What a minibinder needs to hold a Clostridium biotin carboxyl carrier protein

The target is the biotin carboxyl carrier protein of acetyl-CoA carboxylase from Clostridium, possibly a single domain of it.

Target sequence: MNYKEICEIIKTVSDSNLNFAEVKTADLYIKMEKGSVVRENKSVAFSTKEETEEKAISEEDSLECDKKCNEVPDEKDNIETINSPLVGTFYKAASPDSEPYVKIGAKVRRGDIVCIVEAMKLMNEIEAALDGEIIEILVEDGEMVEYNQPLFKIKKTV

Starting minibinder, 81 residues: SPNSLLLKARGVPIEMDLKAFYRMIKIYKGEAKNASKELILLSKMFFALLDKVSDGKGTKKDKKLLKKAAKEFEKAMKKAN

In silico complex, binder last:
């Protein structure tokens, strides 16, 4: 690897939300921490220490389940979207010969499967988050979708 | 000489070959001309999960998928010569 390639890696890591990166080559060793300045052979990296003292409060599995009832949203529209939870390929049906899980105008209940997003040879069934009616399908079969990309518009019926 | 990269996303370690990570960056930016659909998908997935986990919004499944995406990308690169 040449220095231009290494610099591009460093820039990408620096531009990201990462708080730690360590790059090792035959010629270079670079360690980057949160808030750091990119260091090359001539610079001294002065890592900003974290200011928080971490109490090792075990957060095991003791989660206060407090799902307080959410206010039903809103007003007059009652329109929400179902977004993709991951990057992958969108499929409306389990097989090319099957009917789609849903179509425009279909009523769905919370937990009903509405589509599949395939990633890394794993089929991820996407569930409706609430009861409602599909009013629009925003993507086409076989289309690649991104994280948090809206897939459906749904009209809440409660 | 080994070329290695270690990243940590909120304490989750991800190890990758340095050349593999450089290739992933190029594919993600759309600067690679001959990337397979699998490599493109894996690059997009890796960076999306990396961002989610780094922000503290990652579930346990997301953390596993993040590490798996890195491994699958390296595996796919070896198959592509």

All the structures and binding effects described here were computed by a structure prediction model; none was measured in a laboratory.

1. The first mutant carried two changes to the starting design, both in strand 1 of the binder: L5->I and K8->R. L5 made only light contact with the target's E22 and V23. K8 paired backbone to backbone with the target's F20 and also lay against that residue. Together the changes were computed to be neutral, and the starting design remained the incumbent. I5 settled more firmly against V23, R8 kept everything K8 had done, and the binder's N3 gained a side-chain H-bond to the backbone of A26. Both swaps preserve the character of the side chain, greasy for greasy and positive for positive, which probably explains the small effect.

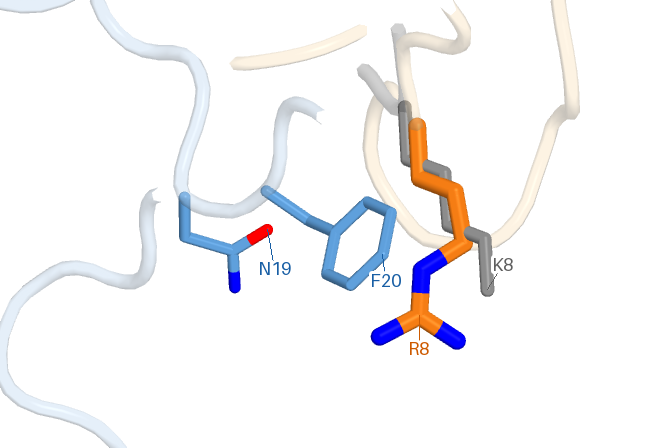
Close-up of K8->R, with the old side chain in gray, the new one in orange and the target's N19 and F20 in blue. Here and below, any dashes link polar atoms that lie close in one sampled model; the text follows the consensus of the predictions, so the two can differ.

2. The next mutant combined S1->E, in the loop at the start of the binder, with E31->D, in the loop after helix 1. S1 had no lasting contact with the target, while E31 sat near the target's E8, an unfavorable meeting of two negative charges. The pair was expected neither to help nor to hurt, so neither change was kept. E1 found no partner, and D31, one carbon shorter, no longer came close to E8. New H-bonds appeared elsewhere, from Y22 to E8, from K61 to N124 and between the backbones of N3 and K24, yet the prediction did not improve. The contacts don't explain why.

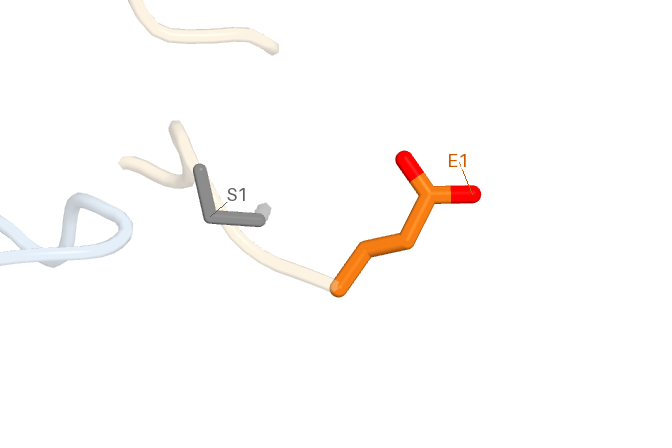
Close-up of S1->E, with the old binder laid onto the new pose and no target residue close enough to be drawn.

3. A single change followed in helix 2, L41->M. L41 rested on the target's V87 and G88. This mutant was computed to be about as good as the incumbent, which stayed in place. M41 made looser contact, touching V87 and M120 only lightly. Both side chains are hydrophobic and similar in size, so this part of the target seems to tolerate either.

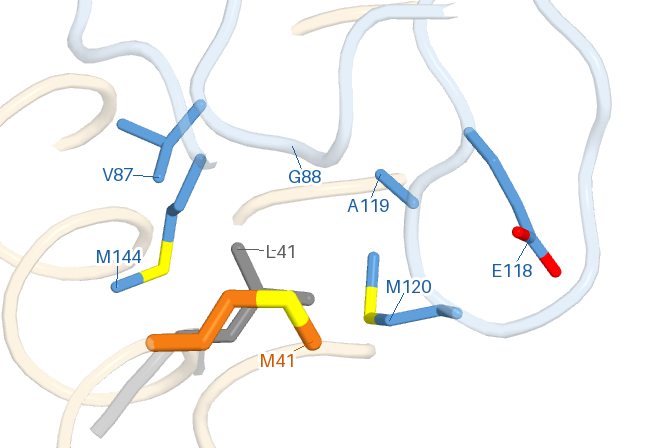
Close-up of L41->M, with the target's V87, G88, E118, A119, M120 and M144.

4. K8->R was then made alone, again on the starting design. K8 still had its backbone pairing with the target's F20 and its contact with that residue's surface. By itself the change was predicted to make no real difference, and it was not carried forward. R8 reproduced both contacts. Since the backbone pairing doesn't depend on the side chain, and the positive charge was retained, a neutral result is reasonable.

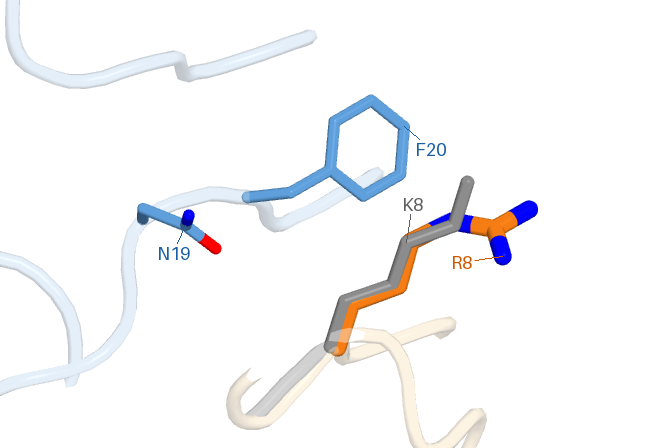
Close-up of K8->R, with the target's N19 and F20.

5. This mutant paired L6->A, in strand 1, with Y22->F, in helix 1. L6 covered the target's F20 and paired through its backbone with E22. Y22 lay among M1, E5, E8 and I9 of the target. The combination was computed to be unfavorable, and the incumbent stood. The model did not settle on a pose it could trust, so the new contacts can't be read. Alanine offers much less greasy surface to F20, and phenylalanine lacks tyrosine's hydroxyl; either loss might have contributed, and the mutant doesn't separate them.

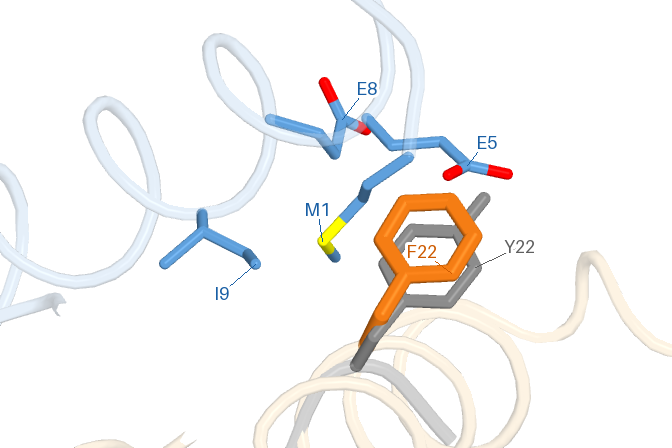
Close-up of Y22->F, with the target's M1, E5, E8 and I9.

6. K60->A was a single change in helix 3. K60 had no steady contact with the target. The mutant was predicted to be level with the incumbent, which was retained. A60 made no contact either. A side chain that doesn't meet the target has little to lose there, even when it carries a charge.

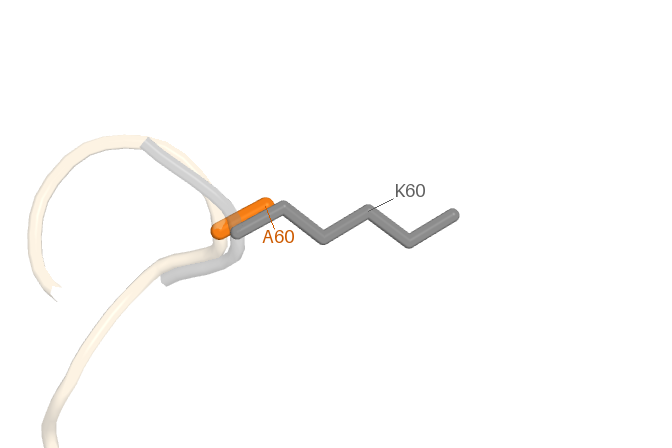
Close-up of K60->A, with no target residue close enough to be drawn.

7. Two changes in helix 2 came next, M45->N and A48->I. M45 lay against the target's V87, A119 and M120, and A48 against Y147. The pair was computed to be favorable, and the mutant became the incumbent with both changes. N45 touched L86, V87 and M120 and gained a side-chain H-bond to the backbone of V87. I48 stayed on Y147, while L49 now reached L86 and K68 let go of M120. The likely reason is a polar group that finds a partner at V87, together with a larger hydrophobic side chain facing Y147, though the two contributions can't be told apart.

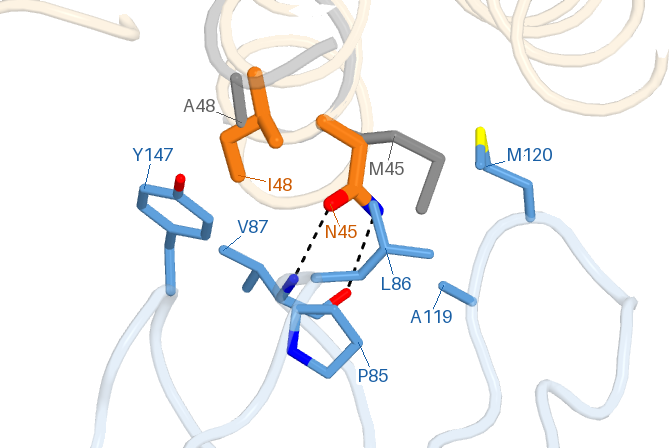
Close-up of M45->N and A48->I, with the target's P85, L86, V87, A119, M120 and Y147.

8. On this new incumbent, three changes were made at once: L6->R in strand 1, F21->W in helix 1 and L42->P in helix 2. L6 covered F20 and paired with E22 through its backbone, F21 rested on I9, and L42 on M120. The triple mutant was expected to hurt badly, and none of it was kept. No trustworthy pose emerged, so there are no new contacts to compare. Proline is a poor fit inside a helix, which may have played a part, but the effect can't be assigned to any one of the three.

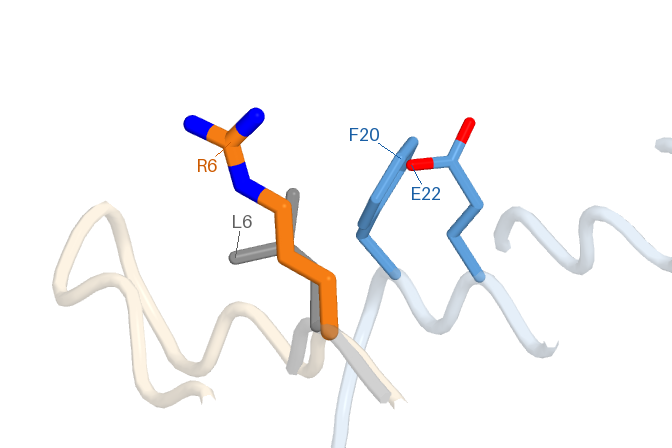
Close-up of L6->R, with the mutant laid onto the earlier design's pose and the target's F20 and E22.

9. Here S4->Y and L5->I, both in strand 1, were joined by L41->M in helix 2. S4 paired backbone to backbone with the target's K24, L5 grazed E22 and V23, and L41 lay on V87 and A119. The mutant was computed to be favorable and replaced the incumbent, carrying all three changes forward. Y4 kept the backbone pairing, I5 packed against V23, M41 held on to V87, and N3 again made a side-chain H-bond to the backbone of A26. L41->M had been neutral alone, and L5->I neutral alongside K8->R, so the larger tyrosine is a plausible contributor, though S4->Y was never tested by itself.

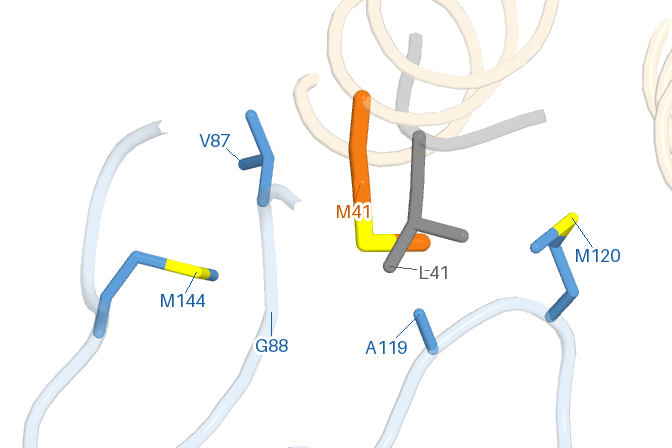
Close-up of L41->M, with the target's V87, G88, A119, M120 and M144.

10. The next change stood alone: L50->S, in helix 2. L50 was in contact with the target's L18. The change is expected to help, and the mutant took over as the incumbent. S50 only grazed L18, while in strand 1 L7 reached V13 and K8 added a backbone pairing with N19. Swapping a greasy residue for a small polar one beside a leucine would not usually be thought an improvement. The credit does belong to this change, but the local contacts don't explain it; the gains in strand 1 are at most a clue.

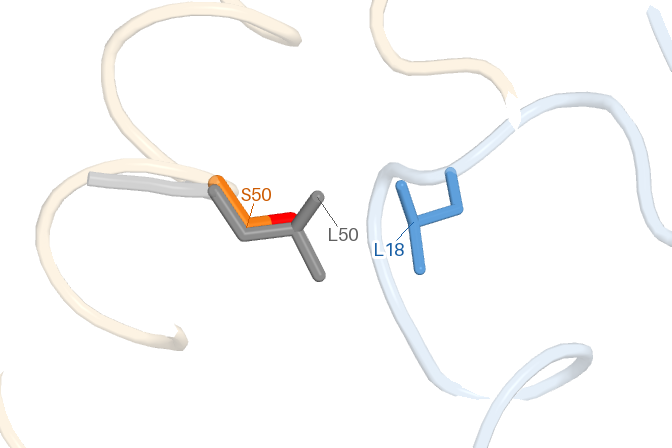
Close-up of L50->S, with the target's L18.

11. Three changes followed: Y22->M in helix 1, D51->N in helix 2 and K61->N in helix 3. Y22 sat among M1, E5, E8 and I9, with an H-bond to E8; D51 had an H-bond to N17; K61 lay against N124. The set was computed to be unfavorable, and the incumbent was kept. M22 still touched M1, E5 and I9 but lost E8. N51 stayed bonded to N17, now through that residue's backbone, and N61 barely met N124. K29 formed a salt bridge with E8, yet L18 and F21 both came away from I9. Methionine can't replace tyrosine's H-bond, which may be part of the cost, though three changes are mixed here.

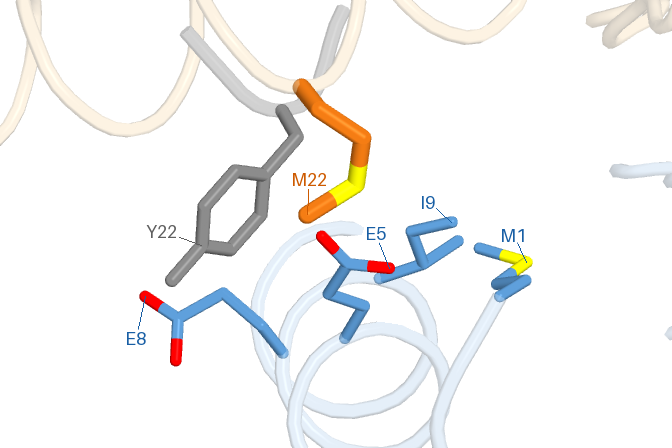
Close-up of Y22->M, with the target's M1, E5, E8 and I9.

12. A9->P, at the end of strand 1, was combined with R10->K in the loop that follows. A9 brushed the target's L18 and R10 brushed N19. The prediction was neutral, and neither change was carried forward. P9 made fuller contact with L18 and K10 none that lasted. L6 also came against E22, but K8 lost its backbone pairings with N19 and F20. These gains and losses may roughly cancel.

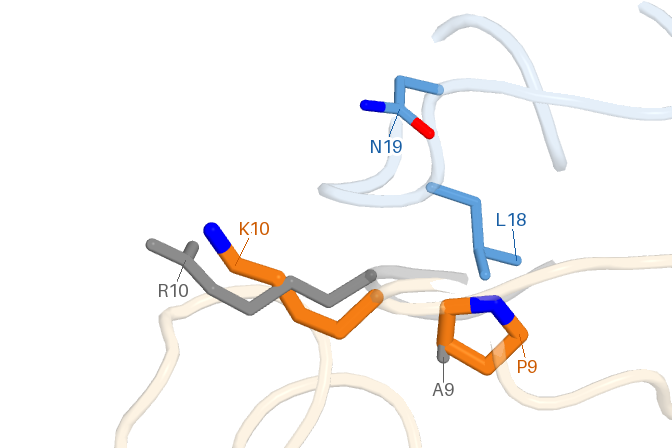
Close-up of A9->P and R10->K, with the target's L18 and N19.

13. L6->R returned, this time with E38->K in helix 2. L6 had its usual place over F20, with its backbone paired to E22, and E38 came only lightly near the target's K121. The mutant was computed to be unfavorable, leaving the incumbent unchanged. R6 kept the backbone pairing and gained a salt bridge with E22, but it gave up F20. K38 had no steady contact, and L49 moved off M120. The new salt bridge evidently didn't make up for the rest, perhaps because a charged side chain is a poor replacement for a greasy one over F20; a lysine near K121 may also have counted against it.

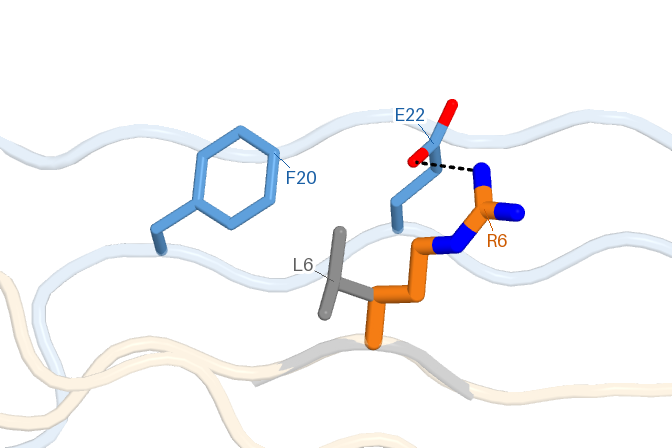
Close-up of L6->R, with the target's F20 and E22.

14. K8->R also came back, now with L42->N in helix 2. K8 paired through its backbone with N19 and F20 and lay against F20, while L42 only grazed M120. The pair was computed to be favorable, and both changes passed into a new incumbent. R8 and N42 touched just what their predecessors had. The differences lay elsewhere: E38 formed a salt bridge with K121, M41 reached G88, and E72 packed against M120. K8->R had been neutral alone on the starting design, which points toward L42->N without proving it, since the background had changed.

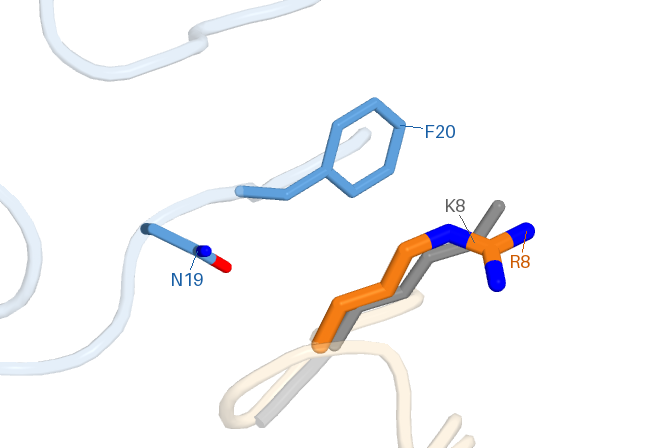
Close-up of K8->R, with the target's N19 and F20.

15. Helix 2 then took three changes together, I48->V, L49->M and D55->G. I48 lay on Y147, L49 on L86 and M120, and D55 had an H-bond to N17. The mutant was predicted to be no better and no worse, so the incumbent remained. V48 kept Y147, M49 kept L86 but not M120, and G55 touched nothing. M41 gained A119, K52 gained a side-chain H-bond to the backbone of P85, and N45 lost L86. The first two swaps stay hydrophobic, which suits a modest effect, and the H-bond from D55 appears dispensable in this setting.

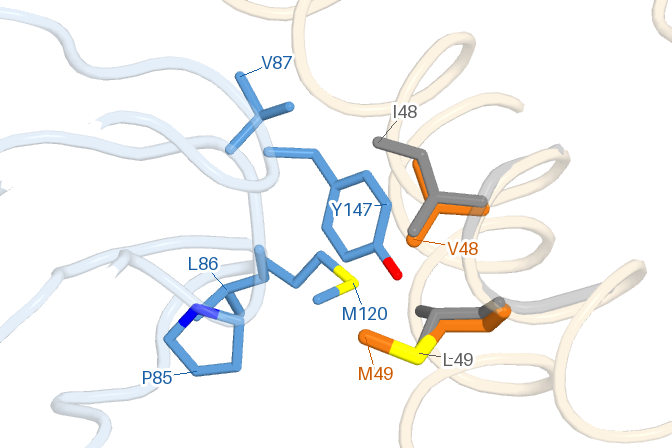
Close-up of I48->V and L49->M, with the target's P85, L86, V87, M120 and Y147.

16. Three lysines were replaced in the next mutant: K26->A in helix 1, K44->Y in helix 2 and K61->R in helix 3. K26 formed a salt bridge with the target's E8, K44 formed one with E146 while lying on V87, and K61 just reached N124. The combination is expected to hurt, and it was not adopted. A26 touched nothing, Y44 kept V87 but not E146, and R61 gained an H-bond to N124. Two salt bridges to acidic target residues disappeared, the likeliest reason for the decline, though their separate shares are unknown.

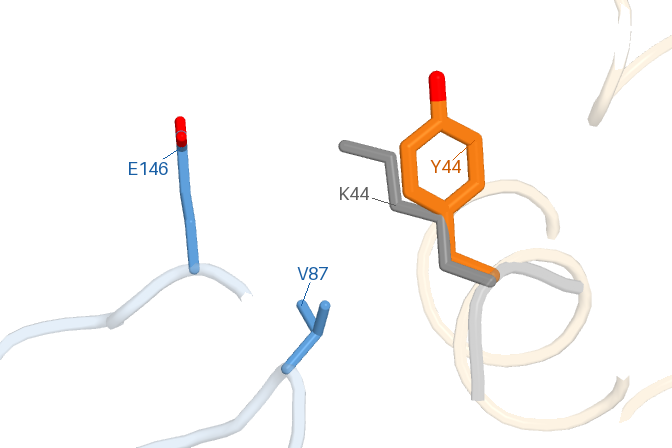
Close-up of K44->Y, with the target's V87 and E146.

17. This mutant joined P2->E, in the loop before strand 1, with E38->S in helix 2. P2 grazed K24 and T25, and E38 held its salt bridge with K121. The pair was computed to be unfavorable, and the incumbent stayed. E2 made only faint contact with K24, and S38 made none. K79 no longer crowded K121, but that relief wasn't enough. An uncharged serine can't form a salt bridge with a lysine, which may account for some of the loss.

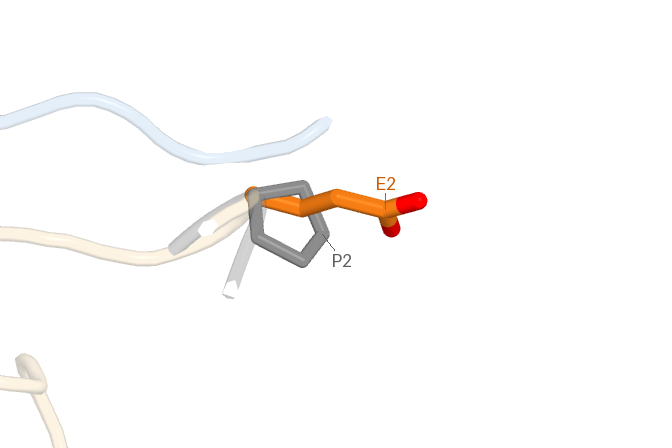
Close-up of P2->E, with no target residue close enough to be drawn.

The overall best is therefore the mutant from trial 14, which differs from the starting design by S4->Y, L5->I, K8->R, L41->M, L42->N, M45->N, A48->I and L50->S. It is predicted to be a large improvement on the start.

Final design: SPNYILLRARGVPIEMDLKAFYRMIKIYKGEAKNASKELIMNSKNFFILSDKVSDGKGTKKDKKLLKKAAKEFEKAMKKAN

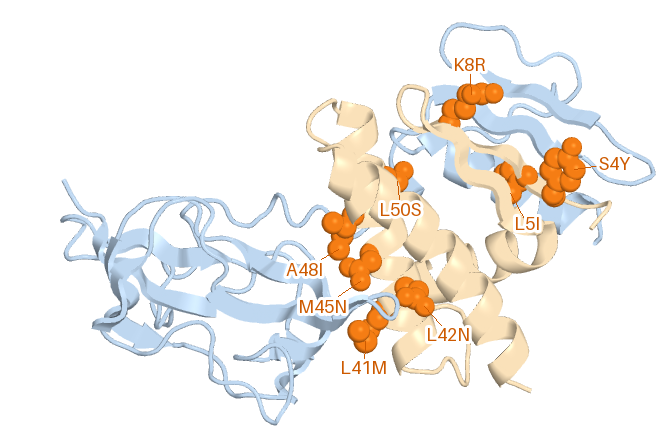
The whole final complex, with the target in pale blue, the binder in pale orange and the side chains that differ from the start as orange spheres.

What this target wants from a binder, as far as the predictions go, is an edge strand backed by two helices, with a third helix adding contacts around M120.

In strand 1, the backbone pairs with N19, F20, E22 and K24 of the target, while the side chains should mostly be greasy. Position 6 is the clearest case: L6 covers F20, and every mutant that replaced it, with alanine or arginine, was predicted to be worse, though always alongside other changes. Isoleucine suits position 5, next to V23, and position 8 accepts either lysine or arginine.

Helix 1 calls for a mixture. L18, F21 and I25 meet the hydrophobic patch around I9, and Y22 adds an H-bond to E8. Both mutants that lost this tyrosine were predicted to be worse, again in company. K26 offers a positive charge to E8, and keeping it is the safer choice.

In helix 2, the predictions favor hydrophobic side chains at 41, 48 and 49, facing V87, Y147 and L86, with room for swaps of similar character. They also favor an asparagine at 45 that can bond to the backbone of V87, a lysine at 44 for E146 and an acidic residue at 38 for K121. Serine at 50 is the one helpful change seen in isolation, and a reminder that more grease isn't always better.

The things to avoid are a charge in place of L6, the loss of lysines that face E8 and E146, and the loss of the acid that faces K121. Positions that don't touch the target, such as 60, matter little in these predictions and are better places to make changes for other reasons.